# Nanobody mutants against a ParE-like toxin

The target was a type II bacterial toxin-antitoxin system ParE-like toxin domain-containing protein.

Target sequence: MIWAPVVTPLFHRRKKKASRSLQEAIDAAVRMILADPLIGTPKVGVLKGVRVFKFTHQELEYLVAYRLEIQKRLIRLLAVGPHENFYRDLQRRTTAG

Starting nanobody, numbered sequentially along the chain: QVQLQESGGGLVQPGGSLRLSCTASESPYIIISLGWYRQISGKERELVARIIIEYDVPDYSDSVKGRFTITRDNTKNTVYLQMNSLKRGDTAVYYCNALVSNDEEVLDIWGQGTQVTVSS

Predicted starting complex, target first:
């Protein structure tokens, strides 16, 4: 049984702004997460509960951050982007407010 | 809110076929998945089949794999469930379900339900 991915409007818009080839790479990465929700590396500290999956596209590393919501069997896709500044931007979103 | 328009269902003999359809209205919510659950009398509602919309990935319960096929018509935001080789154990109320999200919440949206009866 596959877990449902939650695609937030922001995640969706950022994917759609990417080149077509990067969009396809992001989709392939998400399909790997759907097939194995535990594939991403679990994080600690302020990002506890977040998993990060790394993939390479055109010699650059990209990350997908997500959470597992076990009760509802959901994969919440939090962010996607190049490795540079990824964690800073992710942490800023969680503390902005 | 997302609204669901269902059609199909009815009475069929064992080994027969039926096709269900469900159309989701446009809304500010993102539709994560669209498909069907069913409720067999005396049991809890269970997944039958759904499509993960963004990635076009079907998800079937083991009890229907190989007999049921879910497909999607992107131009109408509609999904179809082709039910072949129907068995008496498939008798149930079939509910269209949309799993939807916005920035703050994830919700299940349910249709009114459609009776499917497999009887000789």
């Amino acid at each position: 049984m596959i877990w449902a991915p939650v695609v937030t409007p922001l995640f969706h818009r950022r994917k759609k702004k990417a080149s077509r080839s990067l969009q396809e790479a992001i989709d392939a990465a998400v399909r790997m997460i759907l097939a194995d929700p535990l594939i991403g590396t679990p994080k600690v500290g302020v990002l506890k509960g977040v998993r990060v999956f790394k993939f390479t596209h055109q010699e650059l590393e990209y990350l997908v951050a997500y959470r597992l919501e076990i009760q509802k069997r959901l994969i919440r896709l939090l962010a996607v982007g190049p490795h540079e500044n990824f964690y800073r931007d992710l942490q800023r979103r969680t503390t902005a407010g | 809110q997302v609204q669901l328009q269902e059609s199909g269902g009815g009475l069929v003999q064992p080994g027969g076929s039926l096709r269900l359809s469900c159309t989701a209205s446009e809304s500010p919510y993102i539709i994560i998945s669209l498909g069907w659950y069913r409720q067999i009398s005396g049991k809890e509602r269970e997944l039958v089949a759904r499509i993960i919309i963004e990635y076009d990935v079907p998800d079937y319960s083991d009890s229907v794999k190989g007999r049921f096929t879910i497909t999607r018509d992107n131009t109408k935001n509609t999904v179809y469930l082709q039910m072949n080789s129907l068995k008496r154990g498939d008798t149930a109320v079939y509910y269209c379900n949309a799993l939807v999200s916005n920035d703050e919440e994830v919700l299940d949206i349910w249709g009114q339900g459609t009776q499917v009866t497999v009887s000789s």

All structures and binding outcomes reported here were computed, and none was measured.

## 1. I32→L

The predicted outcome of I32→L was a large loss of binding relative to the starting design, the first parent. In CDR1, I32 had rested against target strand residues P5 and V6, whereas the mutant could not be placed reliably. Leucine is equally hydrophobic but branches farther from the backbone, suggesting that shape mattered here.

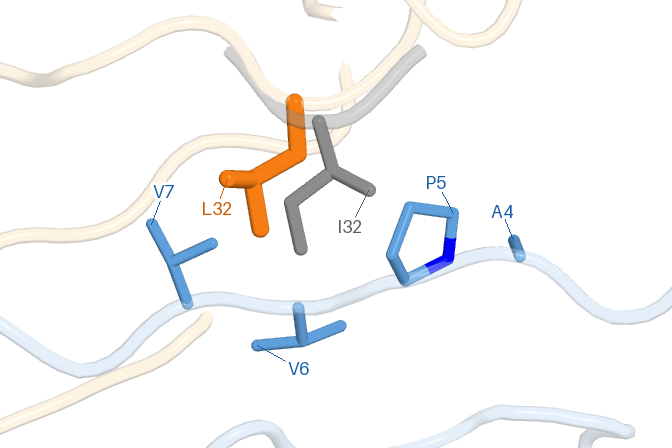
I32→L beside target A4, P5, V6 and V7, with the old side chain gray, the new one orange and target residues blue. The close-ups each come from a single predicted structure, whose polar contacts are dashed; the text goes by what most predictions agree on, which may be fewer bonds.

## 2. I32→M + Y55→F

With I32→M + Y55→F in place, the target was predicted to be engaged better than by the parent. The binder shifted, and the flexible M32 met target V6, V7 and R76 in place of P5 and V6. In CDR2, F55 kept the tyrosine's contacts with target P5, V7 and V30 and added L77, but lost D27 and a backbone hydrogen bond to R31. Binder R50 moved from target I2 to K72 and L74, binder D59 released I2, and binder D103 formed a salt bridge with target R93.

Removing a hydroxyl may have suited this largely nonpolar site, although the two contributions could not be separated. This mutant became the parent.

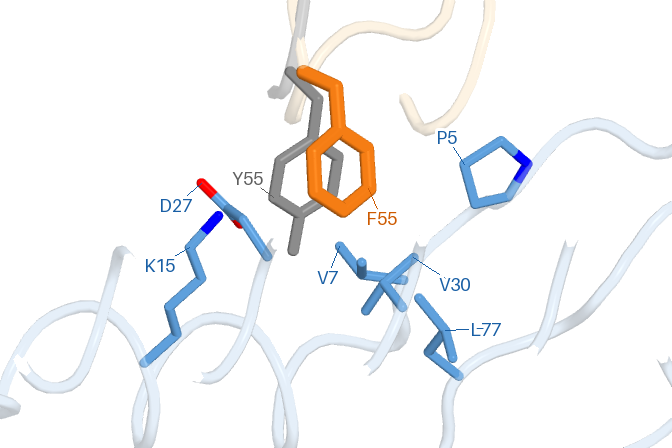
Y55→F among target P5, V7, K15, D27, V30 and L77, with the old binder superimposed on the new pose.

## 3. N102→D

The binder bearing N102→D was predicted to engage the target far less tightly than the parent did, and had no well-defined binding mode. In CDR3, N102 had only grazed target P9. A negative charge beside binder D103 may have disturbed the loop, but so slight a contact did not explain the loss.

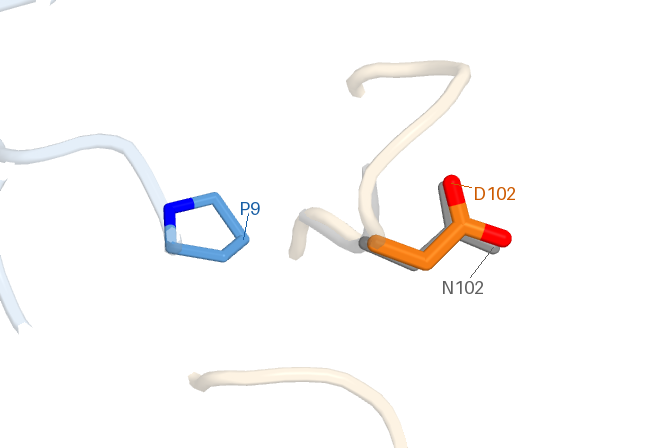
N102→D beside target P9.

## 4. S33→N + S101→A

In the prediction, S33→N + S101→A left the binder holding the target far less tightly, with no dependable placement. Binder S33, in CDR1, had made no consistent target contact, and S101, in CDR3, had only brushed target P9. Neither the contacts nor this paired change identified the cause.

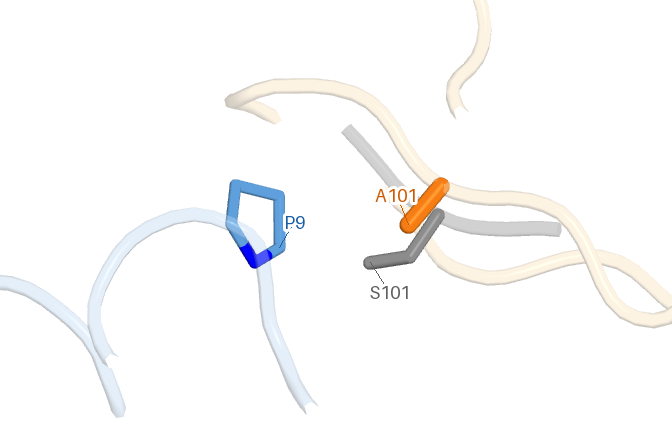
S101→A near target P9, with the mutant superimposed on the earlier design's pose.

## 5. I30→R

Due to I30→R, the modelled interaction was severely undermined. In this parent, I30 of CDR1 lay against P9 and H12 on a target helix, and the mutant yielded no credible complex. A long, charged side chain was presumably a poor substitute for that close hydrophobic contact.

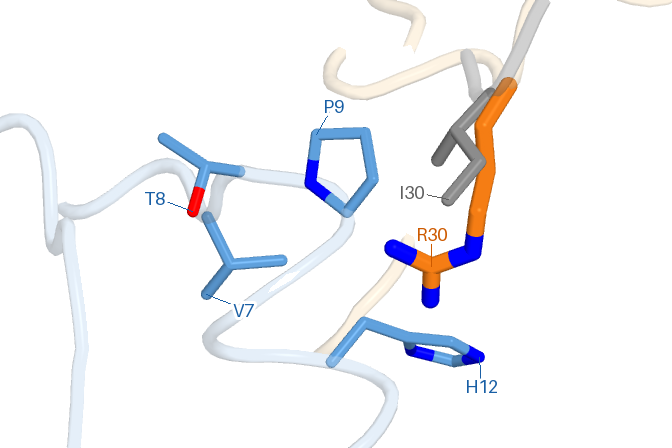
I30→R near target V7, T8, P9 and H12, with the mutant superimposed on the earlier design's pose.

## 6. S33→N + D56→G

Predicted engagement of the target by the S33→N + D56→G mutant waned sharply, and its position became uncertain. Neither binder residue had touched the target consistently. Glycine could have loosened CDR2, but S33→N was now common to two unsuccessful mutants.

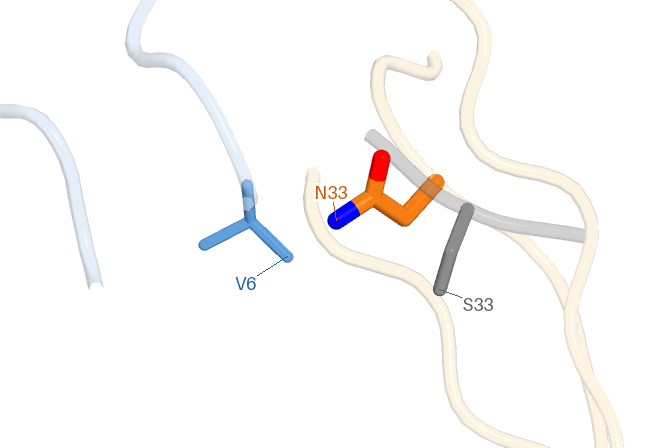
S33→N near target V6.

## 7. S33→N

The predicted outcome of S33→N alone was a large loss of binding, again without a reliable complex. This mutation was therefore sufficient to account for both earlier losses involving it. Because S33 had no lasting target contact, the larger asparagine may have crowded its neighbors or altered the support for CDR1.

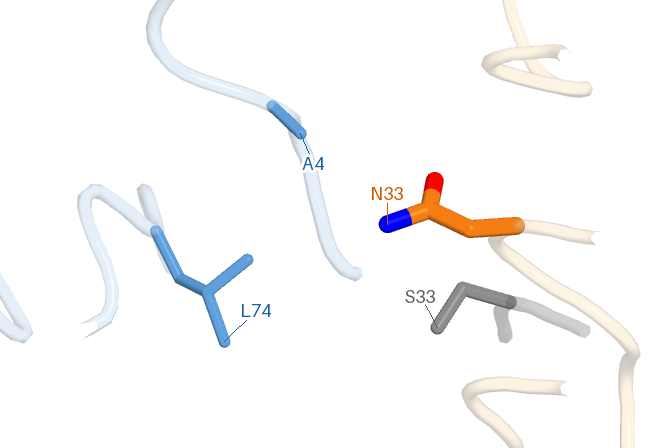
S33→N near target A4 and L74.

## 8. S101→A

With S101→A in place, the target was predicted to be engaged about as well as by the parent. Alanine made fuller contact with target P9 than serine had, while binder R50 came close to the like-charged target R73. These effects may have offset each other. The serine hydroxyl appeared dispensable, but the parent was retained.

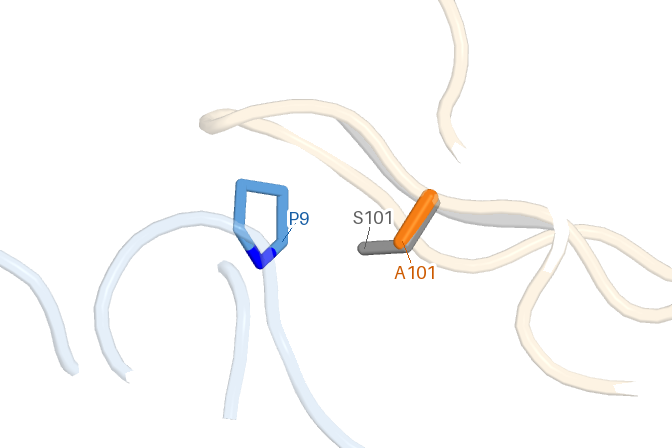
S101→A beside target P9.

## 9. L99→I + S101→N + V106→I

The binder bearing L99→I + S101→N + V106→I was predicted to engage the target far less tightly than the parent did. Of these CDR3 residues, L99 had skimmed target V6, K72 and L74, S101 had grazed P9, and V106 had leaned on R76. The mutant had no clear binding position. Added bulk or altered branching may have spoiled the loop's fit, but no single mutation could be blamed.

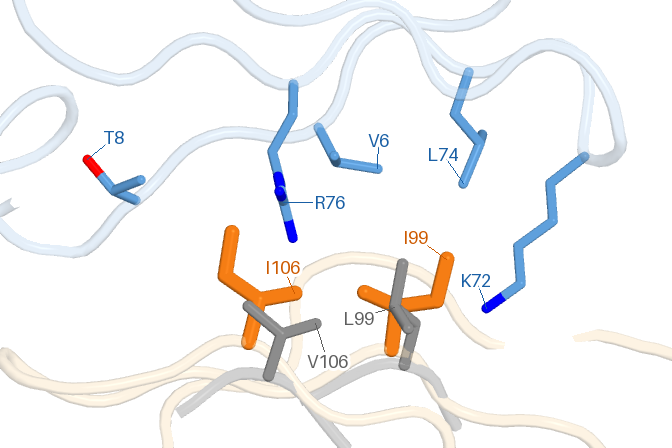
V106→I and L99→I near target V6, T8, K72, L74 and R76.

## 10. V57→I + P58→T + S101→A

In the prediction, V57→I + P58→T + S101→A left the binder holding the target more tightly. In CDR2, I57 reached target R31, which valine had not steadily contacted. T58, like the proline, stayed off the target, and A101 lightly touched target V7 instead of P9.

The pose shifted again. Binder R50 left target K72 and L74 to hydrogen-bond with the W3 backbone, and binder M32 lost target R76. Binder E54 gained contact with target H12 and a hydrogen bond from its own backbone to K15. Since S101→A alone had been neutral, the CDR2 mutations probably contributed, perhaps by letting the loop settle against the target helices. All three were carried forward.

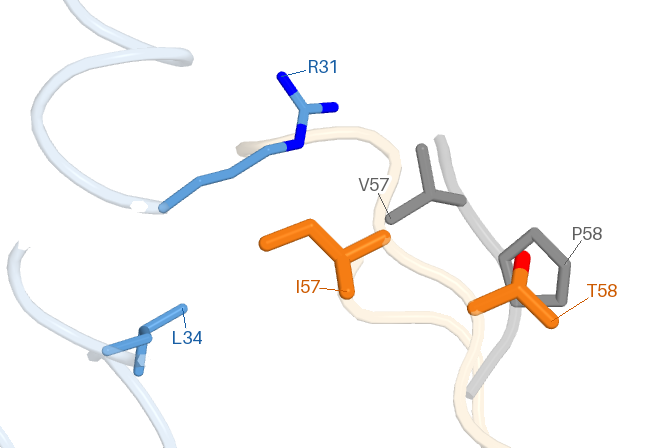
V57→I and P58→T near target R31 and L34, with the old binder superimposed on the new pose.

## 11. D56→Y

Due to D56→Y, the modelled interaction was reinforced, and this mutant became the parent. Aspartate and tyrosine both hydrogen-bonded to target R31 through the binder's backbone, so the contacts did not explain the gain. Removing a negative charge near target D27 was one possible reason.

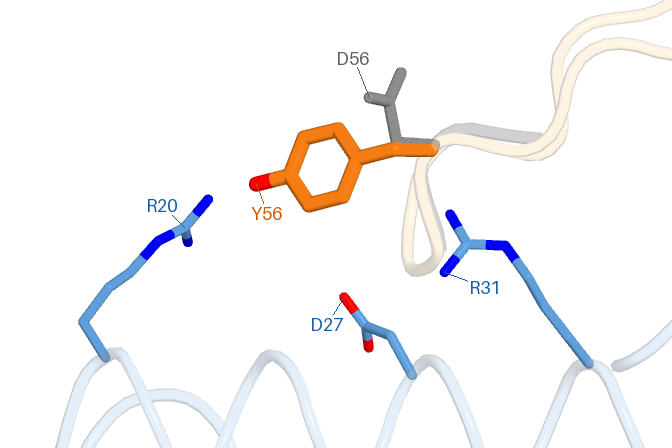
D56→Y near target R20, D27 and R31.

## 12. M32→L + F55→Y

Predicted engagement by the M32→L + F55→Y mutant fell steeply, leaving no trustworthy pose. M32 had covered target V6 and V7. F55 had nestled among target P5, V7, F11, D27, V30 and L77, with its backbone hydrogen-bonded to R31. Leucine at 32 had already fared badly, whereas tyrosine at 55 had been accommodated in the starting design. The leucine was thus a plausible cause, though the hydroxyl might also have suited the new pose poorly.

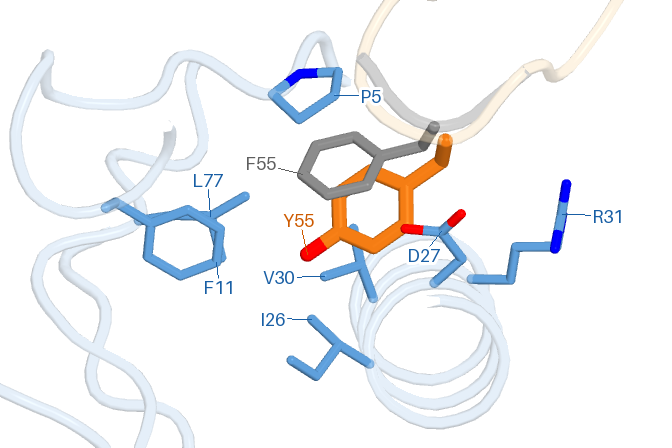
F55→Y among target P5, F11, I26, D27, V30, R31 and L77, with the mutant superimposed on the earlier design's pose.

## 13. Y56→N + I57→V + D103→E

The predicted outcome of Y56→N + I57→V + D103→E was no real change in binding, and the parent was kept. N56 preserved the backbone hydrogen bond to target R31, V57 still met R31, and E103 lay against target P9 as aspartate had. Unless opposing effects cancelled, this pose required neither a ring at 56 nor isoleucine at 57.

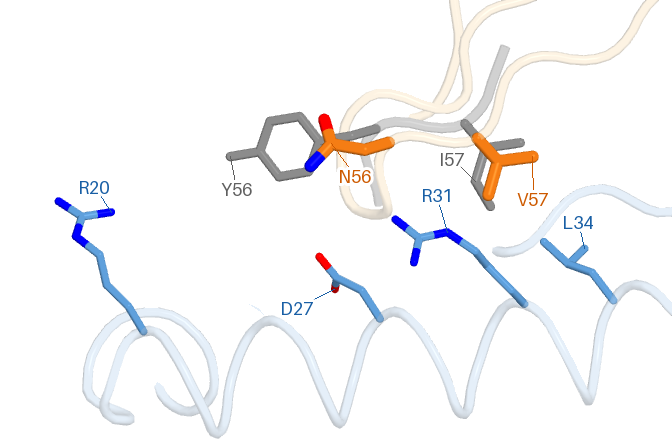
I57→V and Y56→N near target R20, D27, R31 and L34.

## 14. R50→F + F55→Y + V106→M

With R50→F + F55→Y + V106→M in place, the target was predicted to be engaged far worse than by the parent, and no convincing complex emerged. Phenylalanine could not reproduce the side-chain hydrogen bond from R50 to the target W3 backbone. Tyrosine added a hydroxyl to the F55 site, and methionine lengthened a residue already against target V6 and L74. Any of these could have contributed.

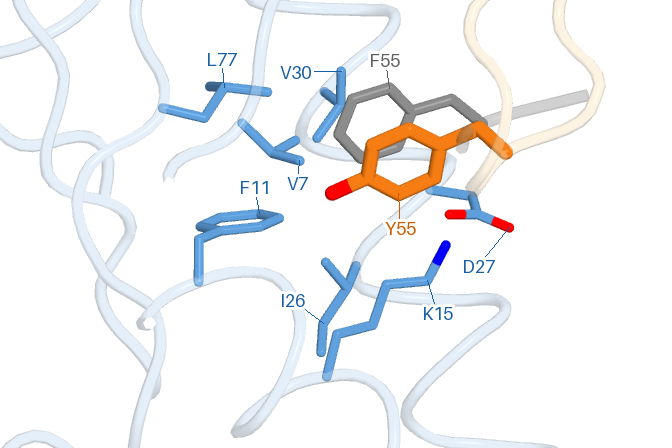
F55→Y among target V7, F11, K15, I26, D27, V30 and L77.

## 15. I30→Y + F55→W

The binder bearing I30→Y + F55→W was predicted to engage the target far less tightly than the parent did, and its orientation was unresolved. I30 no longer had a consistent target contact in this parent, whereas F55 was closely surrounded. Tryptophan may have overfilled that pocket, although an effect of Y30 could not be excluded.

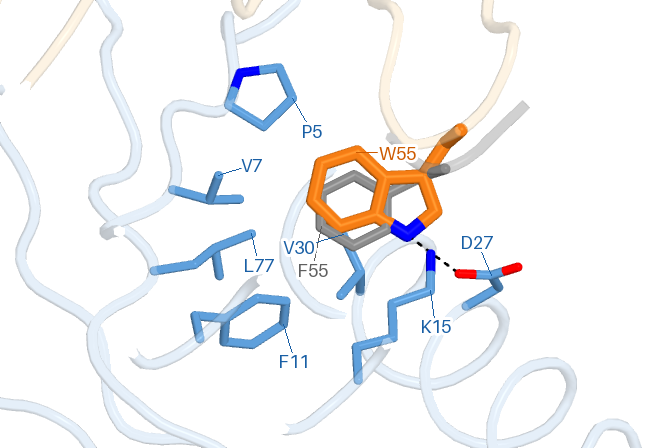
F55→W among target P5, V7, F11, K15, D27, V30 and L77.

## 16. I52→H + F55→K

In the prediction, I52→H + F55→K left the binder holding the target far more weakly, without a settled position. Both original CDR2 side chains had contacted target P5. Replacing them with a polar ring and a positive charge probably removed hydrophobic packing and imposed a cost for shedding water.

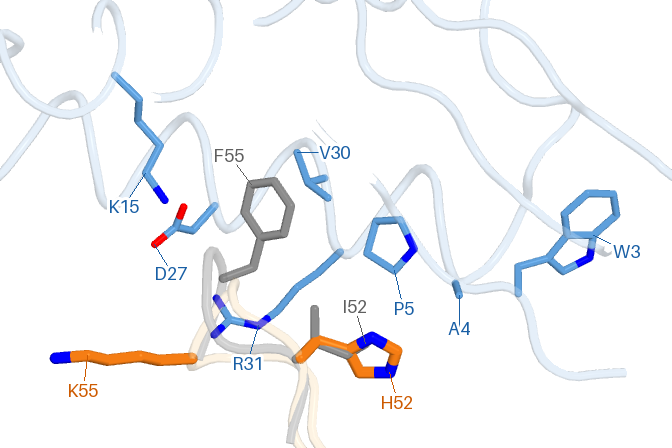
F55→K and I52→H near target W3, A4, P5, K15, D27, V30 and R31, with the mutant superimposed on the earlier design's pose.

## 17. M32→I + F55→H

Due to M32→I + F55→H, the modelled interaction was greatly weakened, and the binder could not be positioned with confidence. Isoleucine restored the starting residue, but may have fitted target V6 and V7 less well than methionine in this pose. Histidine offered a smaller, more polar ring to the F55 pocket. Their effects were not separated.

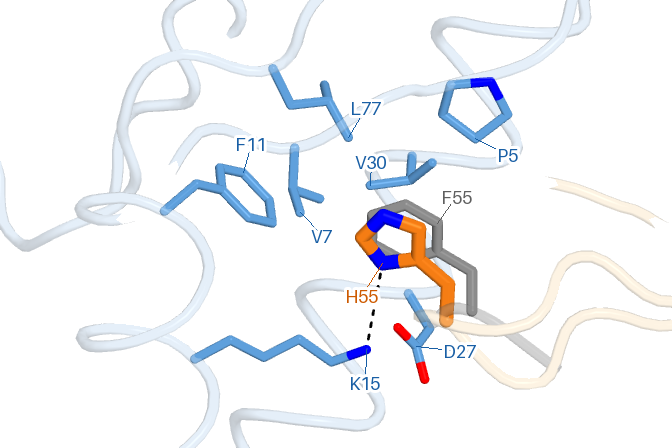
F55→H among target P5, V7, F11, K15, D27, V30 and L77.

## 18. I30→R

Predicted engagement of the target by the I30→R mutant intensified, and it replaced the parent. Where I30 had made no steady contact, R30 hydrogen-bonded to the target V7 backbone and lay along P9. In mutant 5, the same mutation had removed an isoleucine touching target P9 and H12. The intervening change of pose probably gave arginine room to reach the backbone without sacrificing an existing contact.

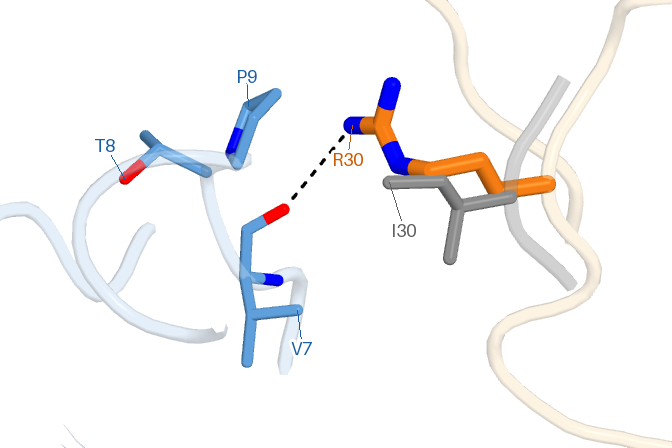
I30→R beside target V7, T8 and P9.

## Final design and target preferences

Mutant 18 was the best design, with a confidently modelled interface and far better predicted binding than the start. It carried I30→R + I32→M + Y55→F + D56→Y + V57→I + P58→T + S101→A.

Final sequence: QVQLQESGGGLVQPGGSLRLSCTASESPYRIMSLGWYRQISGKERELVARIIIEFYITDYSDSVKGRFTITRDNTKNTVYLQMNSLKRGDTAVYYCNALVANDEEVLDIWGQGTQVTVSS

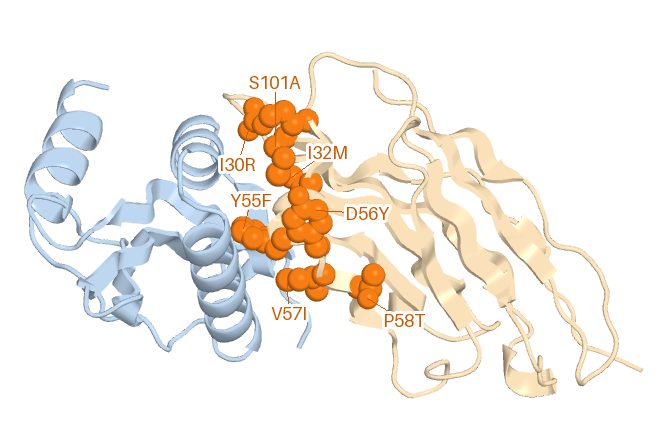
The final complex, with the target pale blue, the binder pale orange and side chains that differ from the start as orange spheres.

The predictions favored a hydrophobic core around the target's P5–V7 strand and adjoining helices. Binder F55 filled the pocket formed by target P5, V7, F11, V30 and L77, the flexible M32 covered V6 and V7, and I52 met P5. Binder L47 against target I2, with L99 and V106 against L74, extended this surface.

Around the core, the favored design had long polar side chains: R50 bonded to the target W3 backbone, E54 paired with target K15 and H12, and R30 bonded to the target V7 backbone, a benefit seen only in the later pose. Binder positions 56 and 57 met target R31 and appeared more permissive, with tyrosine preferred over aspartate at 56.

The predictions argued against leucine at binder position 32, asparagine at 33 and aspartate at 102. Larger, more polar or charged replacements for F55 also fared badly, although each was tested only alongside other mutations.